# Nanobody variants against a Flavobacterium RES domain-containing protein

A tyrosine on one of the target's helices, contacted by both CDR1 and CDR3 of the starting nanobody, distinguished this site on a RES domain-containing protein from Flavobacterium. All structures and outcomes described here were computed, and none was measured experimentally.

Target sequence: MTSFKKSDLKYENQYVWKRDSGDGPYIGKIDRDRLDRNEGYEVLYFANSNLSSTSTVRDLHKFEDLIRELPSREVMKENIIKYIRDNW

Starting nanobody (VHH) sequence: QVQLQESGGGLVQPGGSLRLSCAASGFTIRYHAMYWVRQAPEKGLEWVSTINALELGTYYKDSVKGRFTVSRDNAKNTLYLQMNSLKPEDAAQYYCATHAPYGDGVDLYRGQGTQVTVSS

Computed backbone of the complex, before any changes:
Amino acid sequence: MTSFKKSDLKYENQYVWKRDSGDGPYIGKIDRDRLDRNEGYEVLYFANSNLSSTSTVRDLHKFEDLIRELPSREVMKENIIKYIRDNW
Amino acid sequence: QVQLQESGGGLVQPGGSLRLSCAASGFTIRYHAMYWVRQAPEKGLEWVSTINALELGTYYKDSVKGRFTVSRDNAKNTLYLQMNSLKPEDAAQYYCATHAPYGDGVDLYRGQGTQVTVSS
């Protein structure tokens, strides 16, 4: 199973790391079609949900870098994943 | 409230088939990697299969590869495990699971499980 930690992220110290009391395990920010690429928990969960079981920390960093190449207006998870796949 | 409810277990003879279901509520399985794990009495939890979120990749423990198939129906918010050519070694309590968000480590949410018994 893919199980990267916060400390594995290339940009760990640049993300916002906040939880609201209304953000139960899957309600709110992760259980939607949009990604807030500035939110560390969202990016970490997105990576853990979409990278293969054989992915390395170097692959995680490439995943993060590719997200950051997209214009800020691109927020849809499906489009972000397509870009990552096309530019891997 | 997140809930995972497994069903479809039962008693089968060696070589038989079962299809397990996992109904999810309180979240949308489309956005989450989903897992099947199993546990025999007094043994540790064993990973069986993974289905990724948007990429739709599937992965299997070597001993079940070619016999088990994981799938999901996003419209029904339901995960499945088709188990064919069952062996006595496959007998266990089967759970579906997903990652807990917002943690520092790998935690899994899982349901109560469904029992699979394979008797000669």

Residues were numbered sequentially along each chain, without an antibody numbering scheme. The tyrosine, target Tyr45, lay against binder His32 and His99 and hydrogen-bonded to both. CDR1 also engaged target Asp31 and Glu78, CDR2 ran along target Ser49 to Ser52, and binder Tyr35, Trp47 and Leu108 gathered around target Met1.

## 1. Y102N and L108R

The Y102N/L108R variant's predicted affinity for the target decreased sharply relative to the starting design. Binder Tyr102 had only grazed target Asp23, Gly24 and Pro25, while binder Leu108 had rested on target Met1. The variant could not be placed reliably. A charged arginine may have suited the nonpolar methionine poorly, but the two edits were not separated. Neither was kept.

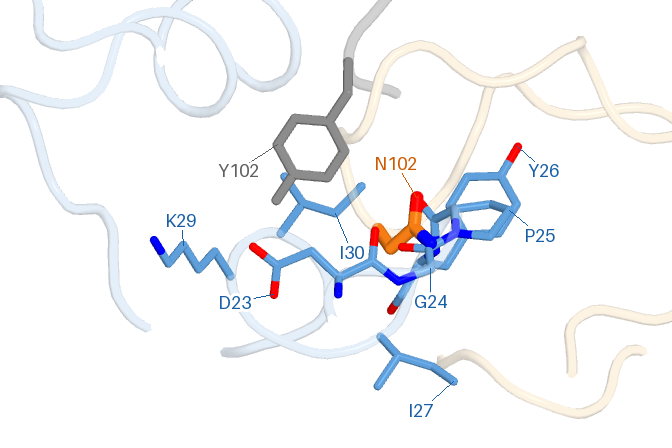
Y102N laid onto the earlier pose near target Asp23, Gly24 and Pro25, with the old side chain gray, the new one orange and target residues blue. These views use one predicted model apiece and draw its polar contacts as dashes; the text follows the consensus of the predictions, so the two can differ.

## 2. D104L

With D104L, the binder was predicted to bind the target much less readily, and the edit was dropped. Binder Asp104 had made no consistent contact in the starting design, and the variant had no dependable binding orientation, so the contacts did not explain the loss.

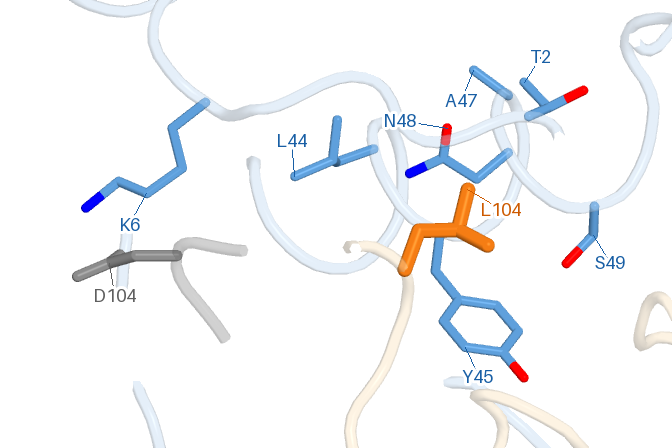
D104L laid onto the earlier pose, with target Lys6, Leu44, Tyr45 and Asn48.

## 3. N52Q, T98V and Y102F

Carrying N52Q, T98V and Y102F, the binder formed a modelled interaction far weaker than that of the running best, which remained the starting design. Binder Asn52 had hydrogen-bonded to the backbone of target Leu51, while binder Thr98 and Tyr102 had made marginal contact. No reliable complex emerged. The longer glutamine may have misplaced the bonding amide, although the two deleted hydroxyl groups could also have mattered.

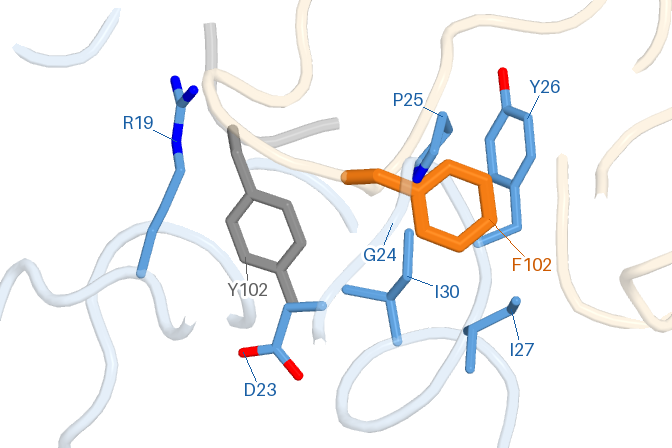
Y102F laid onto the earlier pose beside target Asp23, Gly24 and Pro25.

## 4. H99N

The next design carried H99N alone. Relative to the running best, its computed affinity was greatly lowered, and it was set aside. Binder His99 had leaned on target Tyr45, bonded to it through the main chain, and formed another hydrogen bond to the backbone of target Thr2. The variant's placement was uncertain. In this version of CDR3, the smaller asparagine possibly could not replace the ring's packing and reach.

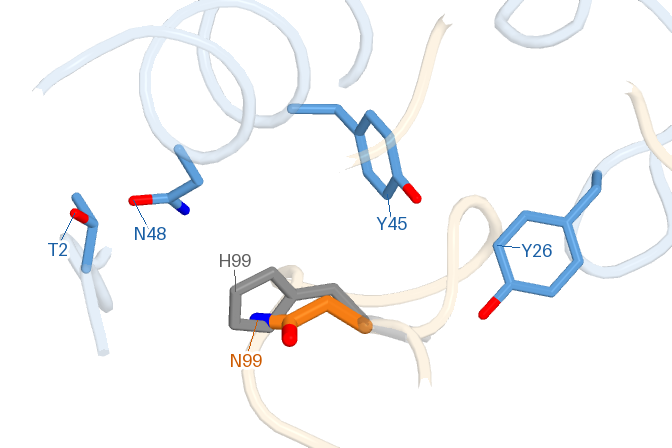
H99N laid onto the earlier pose, with target Thr2, Tyr45 and Asn48.

## 5. L56G

Predicted engagement of the target by the L56G variant intensified greatly, making this design the running best. Binder Leu56 had had no stable partner, and Gly56 only brushed target Arg85. Nearby, binder Leu54 lost a backbone hydrogen bond to target Asn50, and binder Glu55 came close to the like charge of target Glu78. These changes did not account for the gain. Glycine permits backbone angles that other residues disfavor, so it may have eased the CDR2 turn.

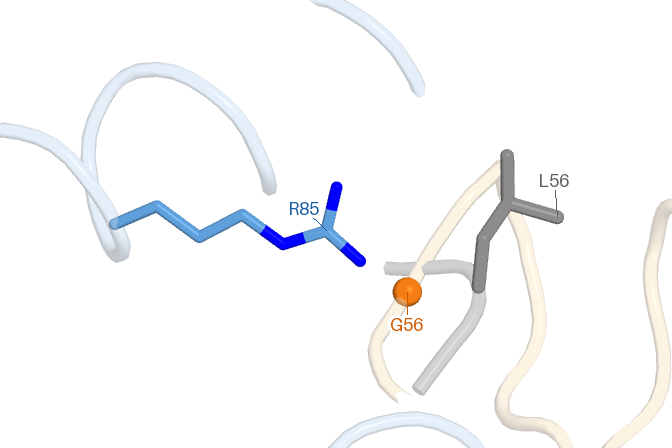
L56G beside target Arg85.

## 6. H99N, P101I and G105D

The H99N/P101I/G105D variant's predicted affinity for the target increased, and all three edits were carried forward. Binder Pro101 had lain against target Tyr26 and Ile27. Ile101 formed a main-chain hydrogen bond with target Tyr26 and nestled among target Tyr26, Tyr41 and Tyr45. Unlike proline, isoleucine has a backbone NH to donate, and its branched hydrocarbon suits aromatic surroundings.

Binder Asn99 kept the contacts with target Tyr45 but lost those with Thr2 and Asn48, and binder Asp105 skimmed target Lys5. Binder Val2, Ala100 and Asp104 gained contacts with target Ile27, Pro25 and Lys6, respectively. Because H99N alone had been harmful, the surrounding edits plausibly compensated for it, although none was isolated.

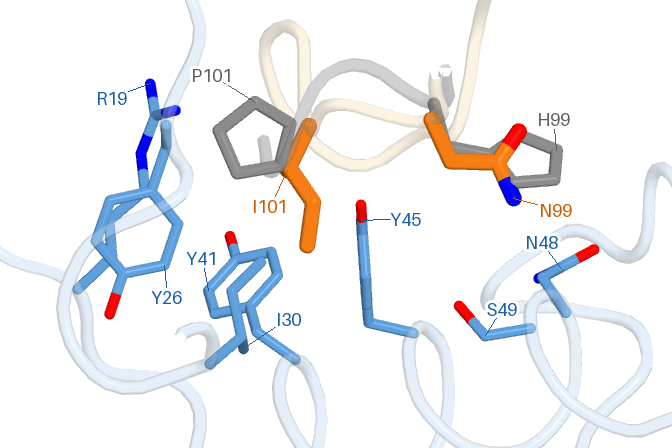
P101I and H99N among target Tyr26, Tyr41 and Tyr45.

## 7. D104F

Given D104F, the binder was expected to bind the target far less readily, so aspartate was retained. In the running best, binder Asp104 formed a salt bridge with target Lys6 and a hydrogen bond with target Tyr41. A phenyl ring could supply neither, which may explain why the variant found no well-defined position. However, replacing this aspartate had also been costly before those contacts existed, hinting at an additional role in loop shape.

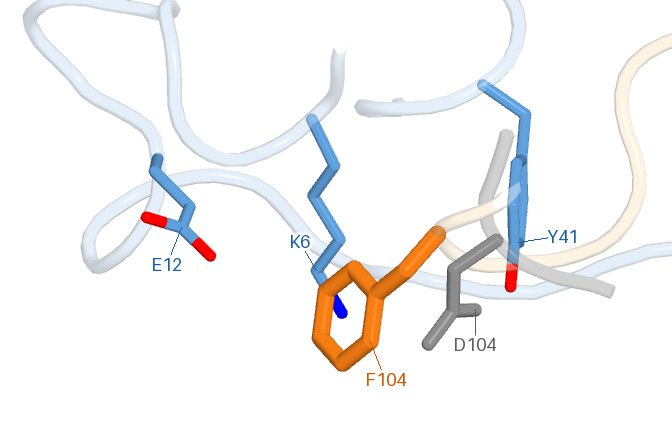
D104F laid onto the earlier pose, with target Lys6, Glu12 and Tyr41.

## 8. R30Y, Y31R and N99Y

Bearing R30Y, Y31R and N99Y, the binder formed a predicted interaction much weaker than that of the running best, and the edits were discarded. Binder Arg30 had paired with target Glu78, binder Tyr31 had covered target Arg32 and Asp33, and binder Asn99 had adjoined target Tyr45. The new arrangement was unresolved. Possible causes included a lost salt bridge, repulsion from target Arg32 and crowding at target Tyr45.

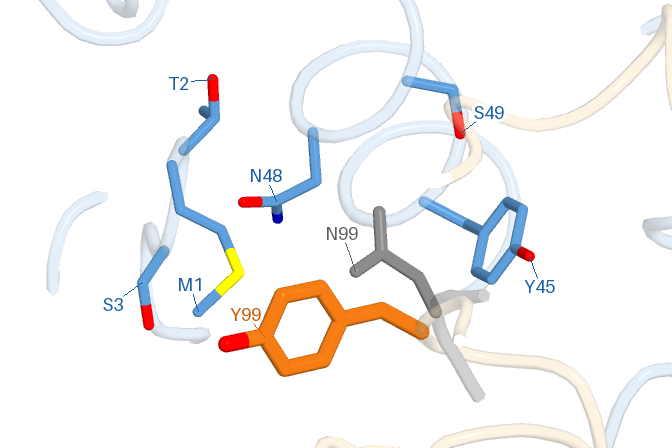
N99Y laid onto the earlier pose near target Thr2, Tyr45 and Asn48.

## 9. F27M, D105G and Y109R

This design combined F27M, D105G and Y109R. Its computed affinity was neither appreciably raised nor lowered, and the running best stood. Binder Phe27 and Tyr109 had pressed against target Asp31 and Pro25, respectively, whereas their replacements made only glancing contact. Binder position 105 remained peripheral, and binder Asp104 lost its hydrogen bond to target Tyr41. These interactions appeared dispensable here, unless opposing effects cancelled.

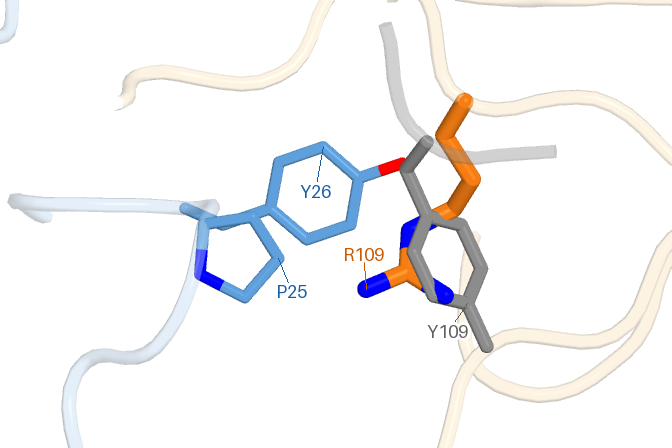
Y109R beside target Pro25 and Tyr26.

## 10. G56R

Modelled engagement of the target by the G56R variant waned markedly, and glycine stayed. Binder Arg56 found no lasting partner. Although binder Glu55 gained contact with target Ile81 and a salt bridge with Arg85, binder Leu54 lost its packing and backbone hydrogen bond with those same residues. The bond from binder Asn52 to target Leu51 also disappeared. With leucine and arginine both far behind glycine, a large side chain here probably distorted CDR2.

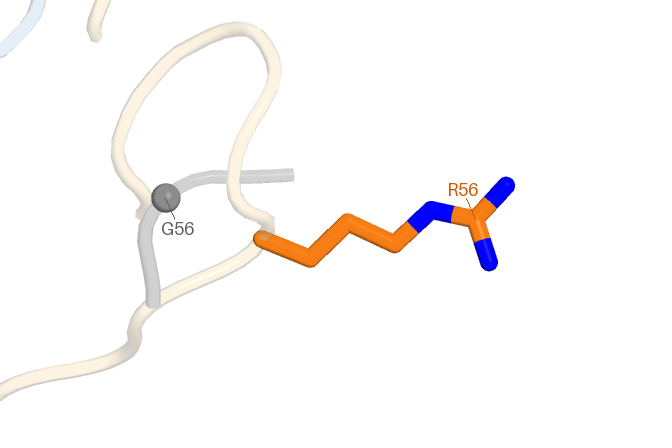
G56R with the old binder laid onto the new pose and no target residue close enough to draw.

## 11. G103D and L108W

The G103D/L108W variant's predicted affinity for the target decreased steeply, and neither edit was adopted. Binder Asp103 grazed target Arg19, as glycine had, without forming a salt bridge, and binder Trp108 still met target Met1. CDR1 gained some packing, but CDR2 lost interactions with target Leu51, Ile81 and Arg85. Added bulk at either position may have tilted the binder at the expense of CDR2.

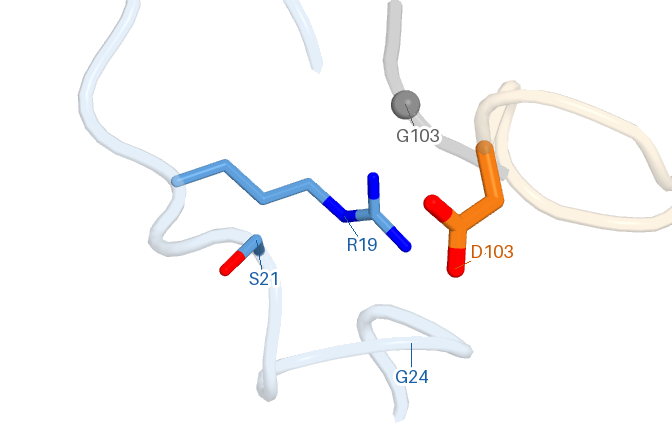
G103D near target Arg19, Ser21 and Gly24.

## 12. A53T and L108V

After A53T and L108V, the binder was predicted to bind the target much less readily, and both edits were rejected. Binder Ala53 had sat against target Ser49 with their backbones hydrogen-bonded, and binder Leu108 had touched target Met1. The variant gave no trustworthy geometry. Branched threonine may have obstructed the close backbone approach, or the shorter valine may have fallen short of the methionine.

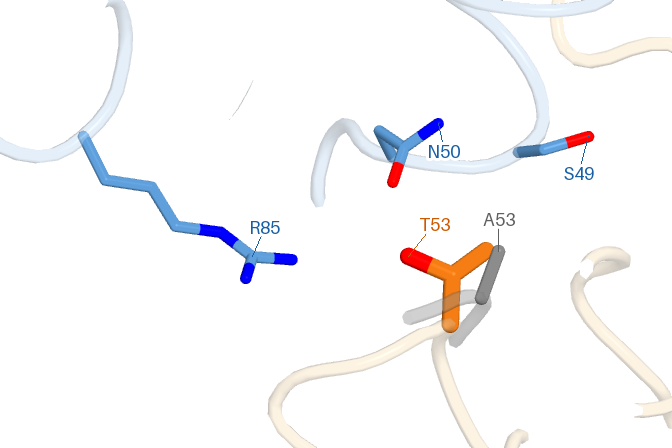
A53T laid onto the earlier pose, with target Ser49, Asn50 and Arg85.

## 13. A33V, I101P and D104G

Carrying A33V, I101P and D104G, the binder formed a computed interaction far weaker than that of the running best, which was unchanged. The variant could not be positioned with confidence. Proline removed the backbone NH of binder Ile101, next to target Tyr26, and glycine removed the carboxylate that had engaged target Lys6 and Tyr41. Valine added bulk where binder Ala33 had met target Ser49. Any of these could have contributed.

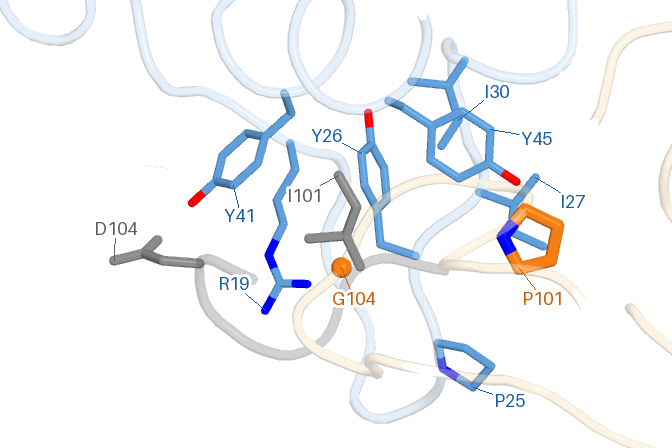
I101P and D104G laid onto the earlier pose, with target Tyr26, Tyr41 and Tyr45.

## 14. R30N and D104E

R30N was paired with D104E. Relative to the running best, predicted affinity was strongly lowered, and the pair was dropped. Binder Arg30 and Asp104 had formed salt bridges with target Glu78 and Lys6, but neither replacement held a persistent contact. The binder shifted, and CDR2 lost interactions with target Leu51, Ile81 and Arg85. Conserving the charge at position 104 was thus insufficient to preserve its bridge, at least alongside R30N.

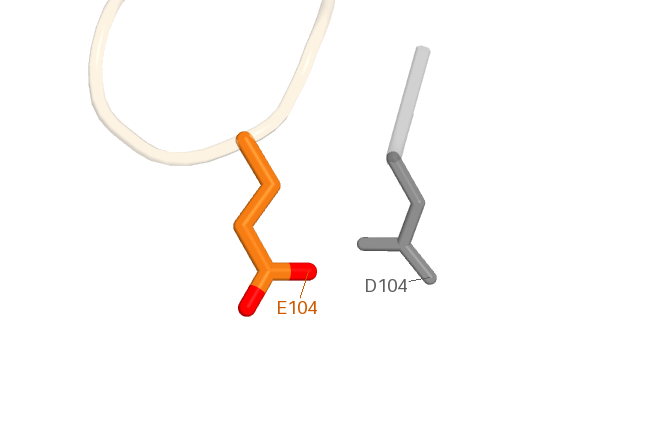
D104E with the old binder laid onto the new pose and no target residue within drawing range.

## 15. N52L and A100V

Predicted engagement of the target by the N52L/A100V variant intensified, and it became the running best. Binder Leu52 exchanged asparagine's hydrogen bond to the backbone of target Leu51 for packing against target Asn50 and Leu51. Binder Val100 kept contact with target Pro25 but not Ile27, which binder Phe27 now reached, and binder Tyr102 settled onto target Gly24. Better nonpolar fit may have outweighed the lost bond, but neither edit could be credited separately.

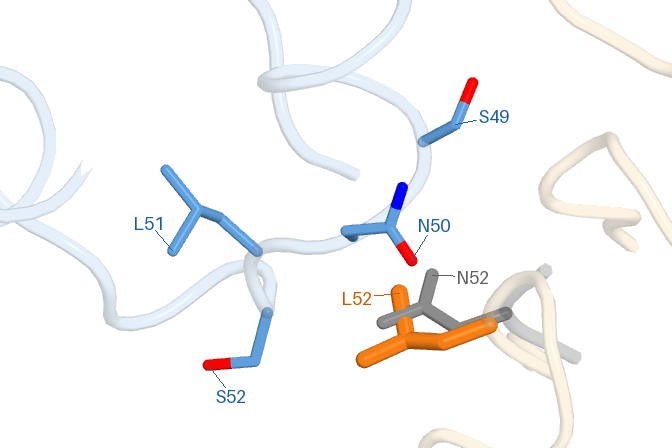
N52L alongside target Asn50, Leu51 and Ser52.

## 16. G26R, Y31K and G103E

The G26R/Y31K/G103E variant's modelled affinity for the target decreased greatly, and no edit was retained. Binder Gly26 had skirted target Asp31, binder Tyr31 had rested on target Arg32 and Asp33, and the backbone of binder Gly103 had hydrogen-bonded to target Arg19. The variant adopted a different orientation in which none of the new residues made steady contact. Losing the aromatic surface or the flexibility of either glycine may have been responsible.

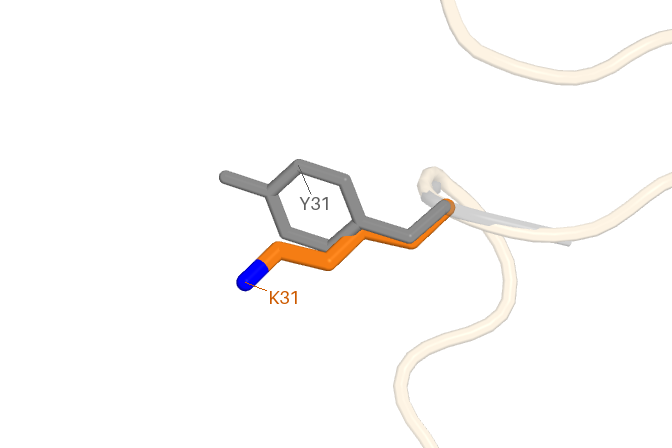
Y31K with the old binder laid onto the new pose and no target residue near enough to show.

## 17. L54F

With L54F, the binder was expected to bind the target about as before, and leucine was kept. Binder Phe54 preserved leucine's contacts with target Lys77 and Ile81 and its backbone hydrogen bond to target Arg85, while also reaching target Glu78. This helical surface apparently accepted either hydrophobic side chain without rewarding the extra size.

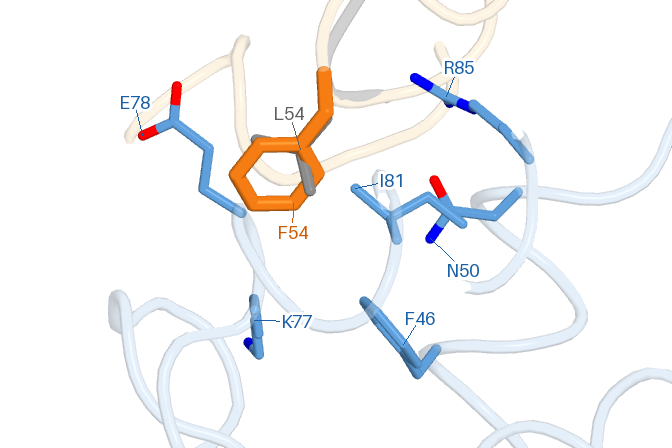
L54F against target Lys77, Glu78, Ile81 and Arg85.

## 18. E55F, D104G and V106I

Bearing E55F, D104G and V106I, the binder formed a predicted interaction weaker than that of the running best, and the edits were not kept. Binder Glu55 had scarcely reached target Arg85, whereas Phe55 spread across target Asn50, Leu51, Ile81, Ile84, Arg85 and Trp88. Binder Ile106 added target Tyr45 to valine's contacts with Leu44 and Asn48. However, binder Gly104 all but released target Lys6 and Tyr41, and backbone bonds from binder Ala53 and Gly103 to target Arg85 and Arg19 were lost. Removing the aspartate plausibly outweighed the added packing, although this was not tested separately.

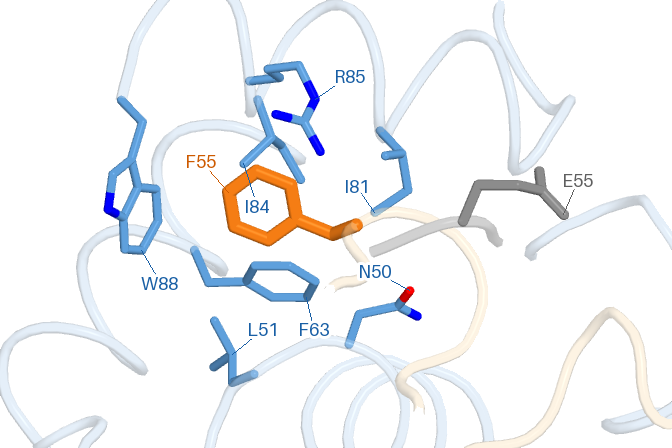
E55F with the old binder laid onto the new pose, near target Leu51, Ile81, Ile84 and Trp88.

## Final design and target preferences

Design 15 was the overall best, with far stronger predicted binding than the start and a confidently modelled interface. It carried N52L, L56G, H99N, A100V, P101I and G105D.

Final sequence: QVQLQESGGGLVQPGGSLRLSCAASGFTIRYHAMYWVRQAPEKGLEWVSTILALEGGTYYKDSVKGRFTVSRDNAKNTLYLQMNSLKPEDAAQYYCATNVIYGDDVDLYRGQGTQVTVSS

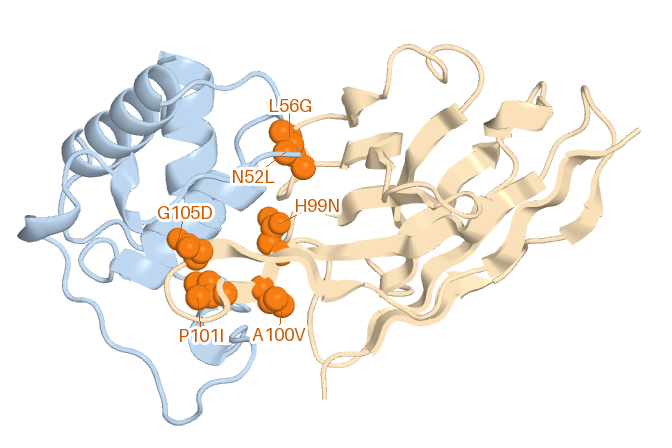
The whole final complex, with the target pale blue, the binder pale orange and side chains that differ from the start as orange spheres.

In CDR2, the predictions most clearly favored glycine at binder position 56. The best design placed a small Ala53 against target Ser49 and a nonpolar Leu52 against target Leu51, while either leucine or phenylalanine at position 54 served to cover target Ile81.

In CDR3, they favored a branched hydrophobic residue with a free backbone NH at position 101, among target Tyr26, Tyr41 and Tyr45, and aspartate at 104 near target Lys6. Binder Leu52, Asn99, Val100 and Ile101 were supported only in combinations. The favored interface also retained binder His32 on target Asp31 and Tyr45, a positive Arg30 facing target Glu78, an aromatic Tyr31 over target Arg32, and a nonpolar Leu108 on target Met1.

The predictions disfavored large side chains at binder position 56 and every design that replaced Asp104. With less certain attribution, they also disfavored acidic residues at 103 and replacements of binder Arg30, Tyr31 or Leu108. Overall, they favored keeping CDR2 and CDR3 seated together over adding a salt bridge or hydrophobic patch at the cost of existing contacts.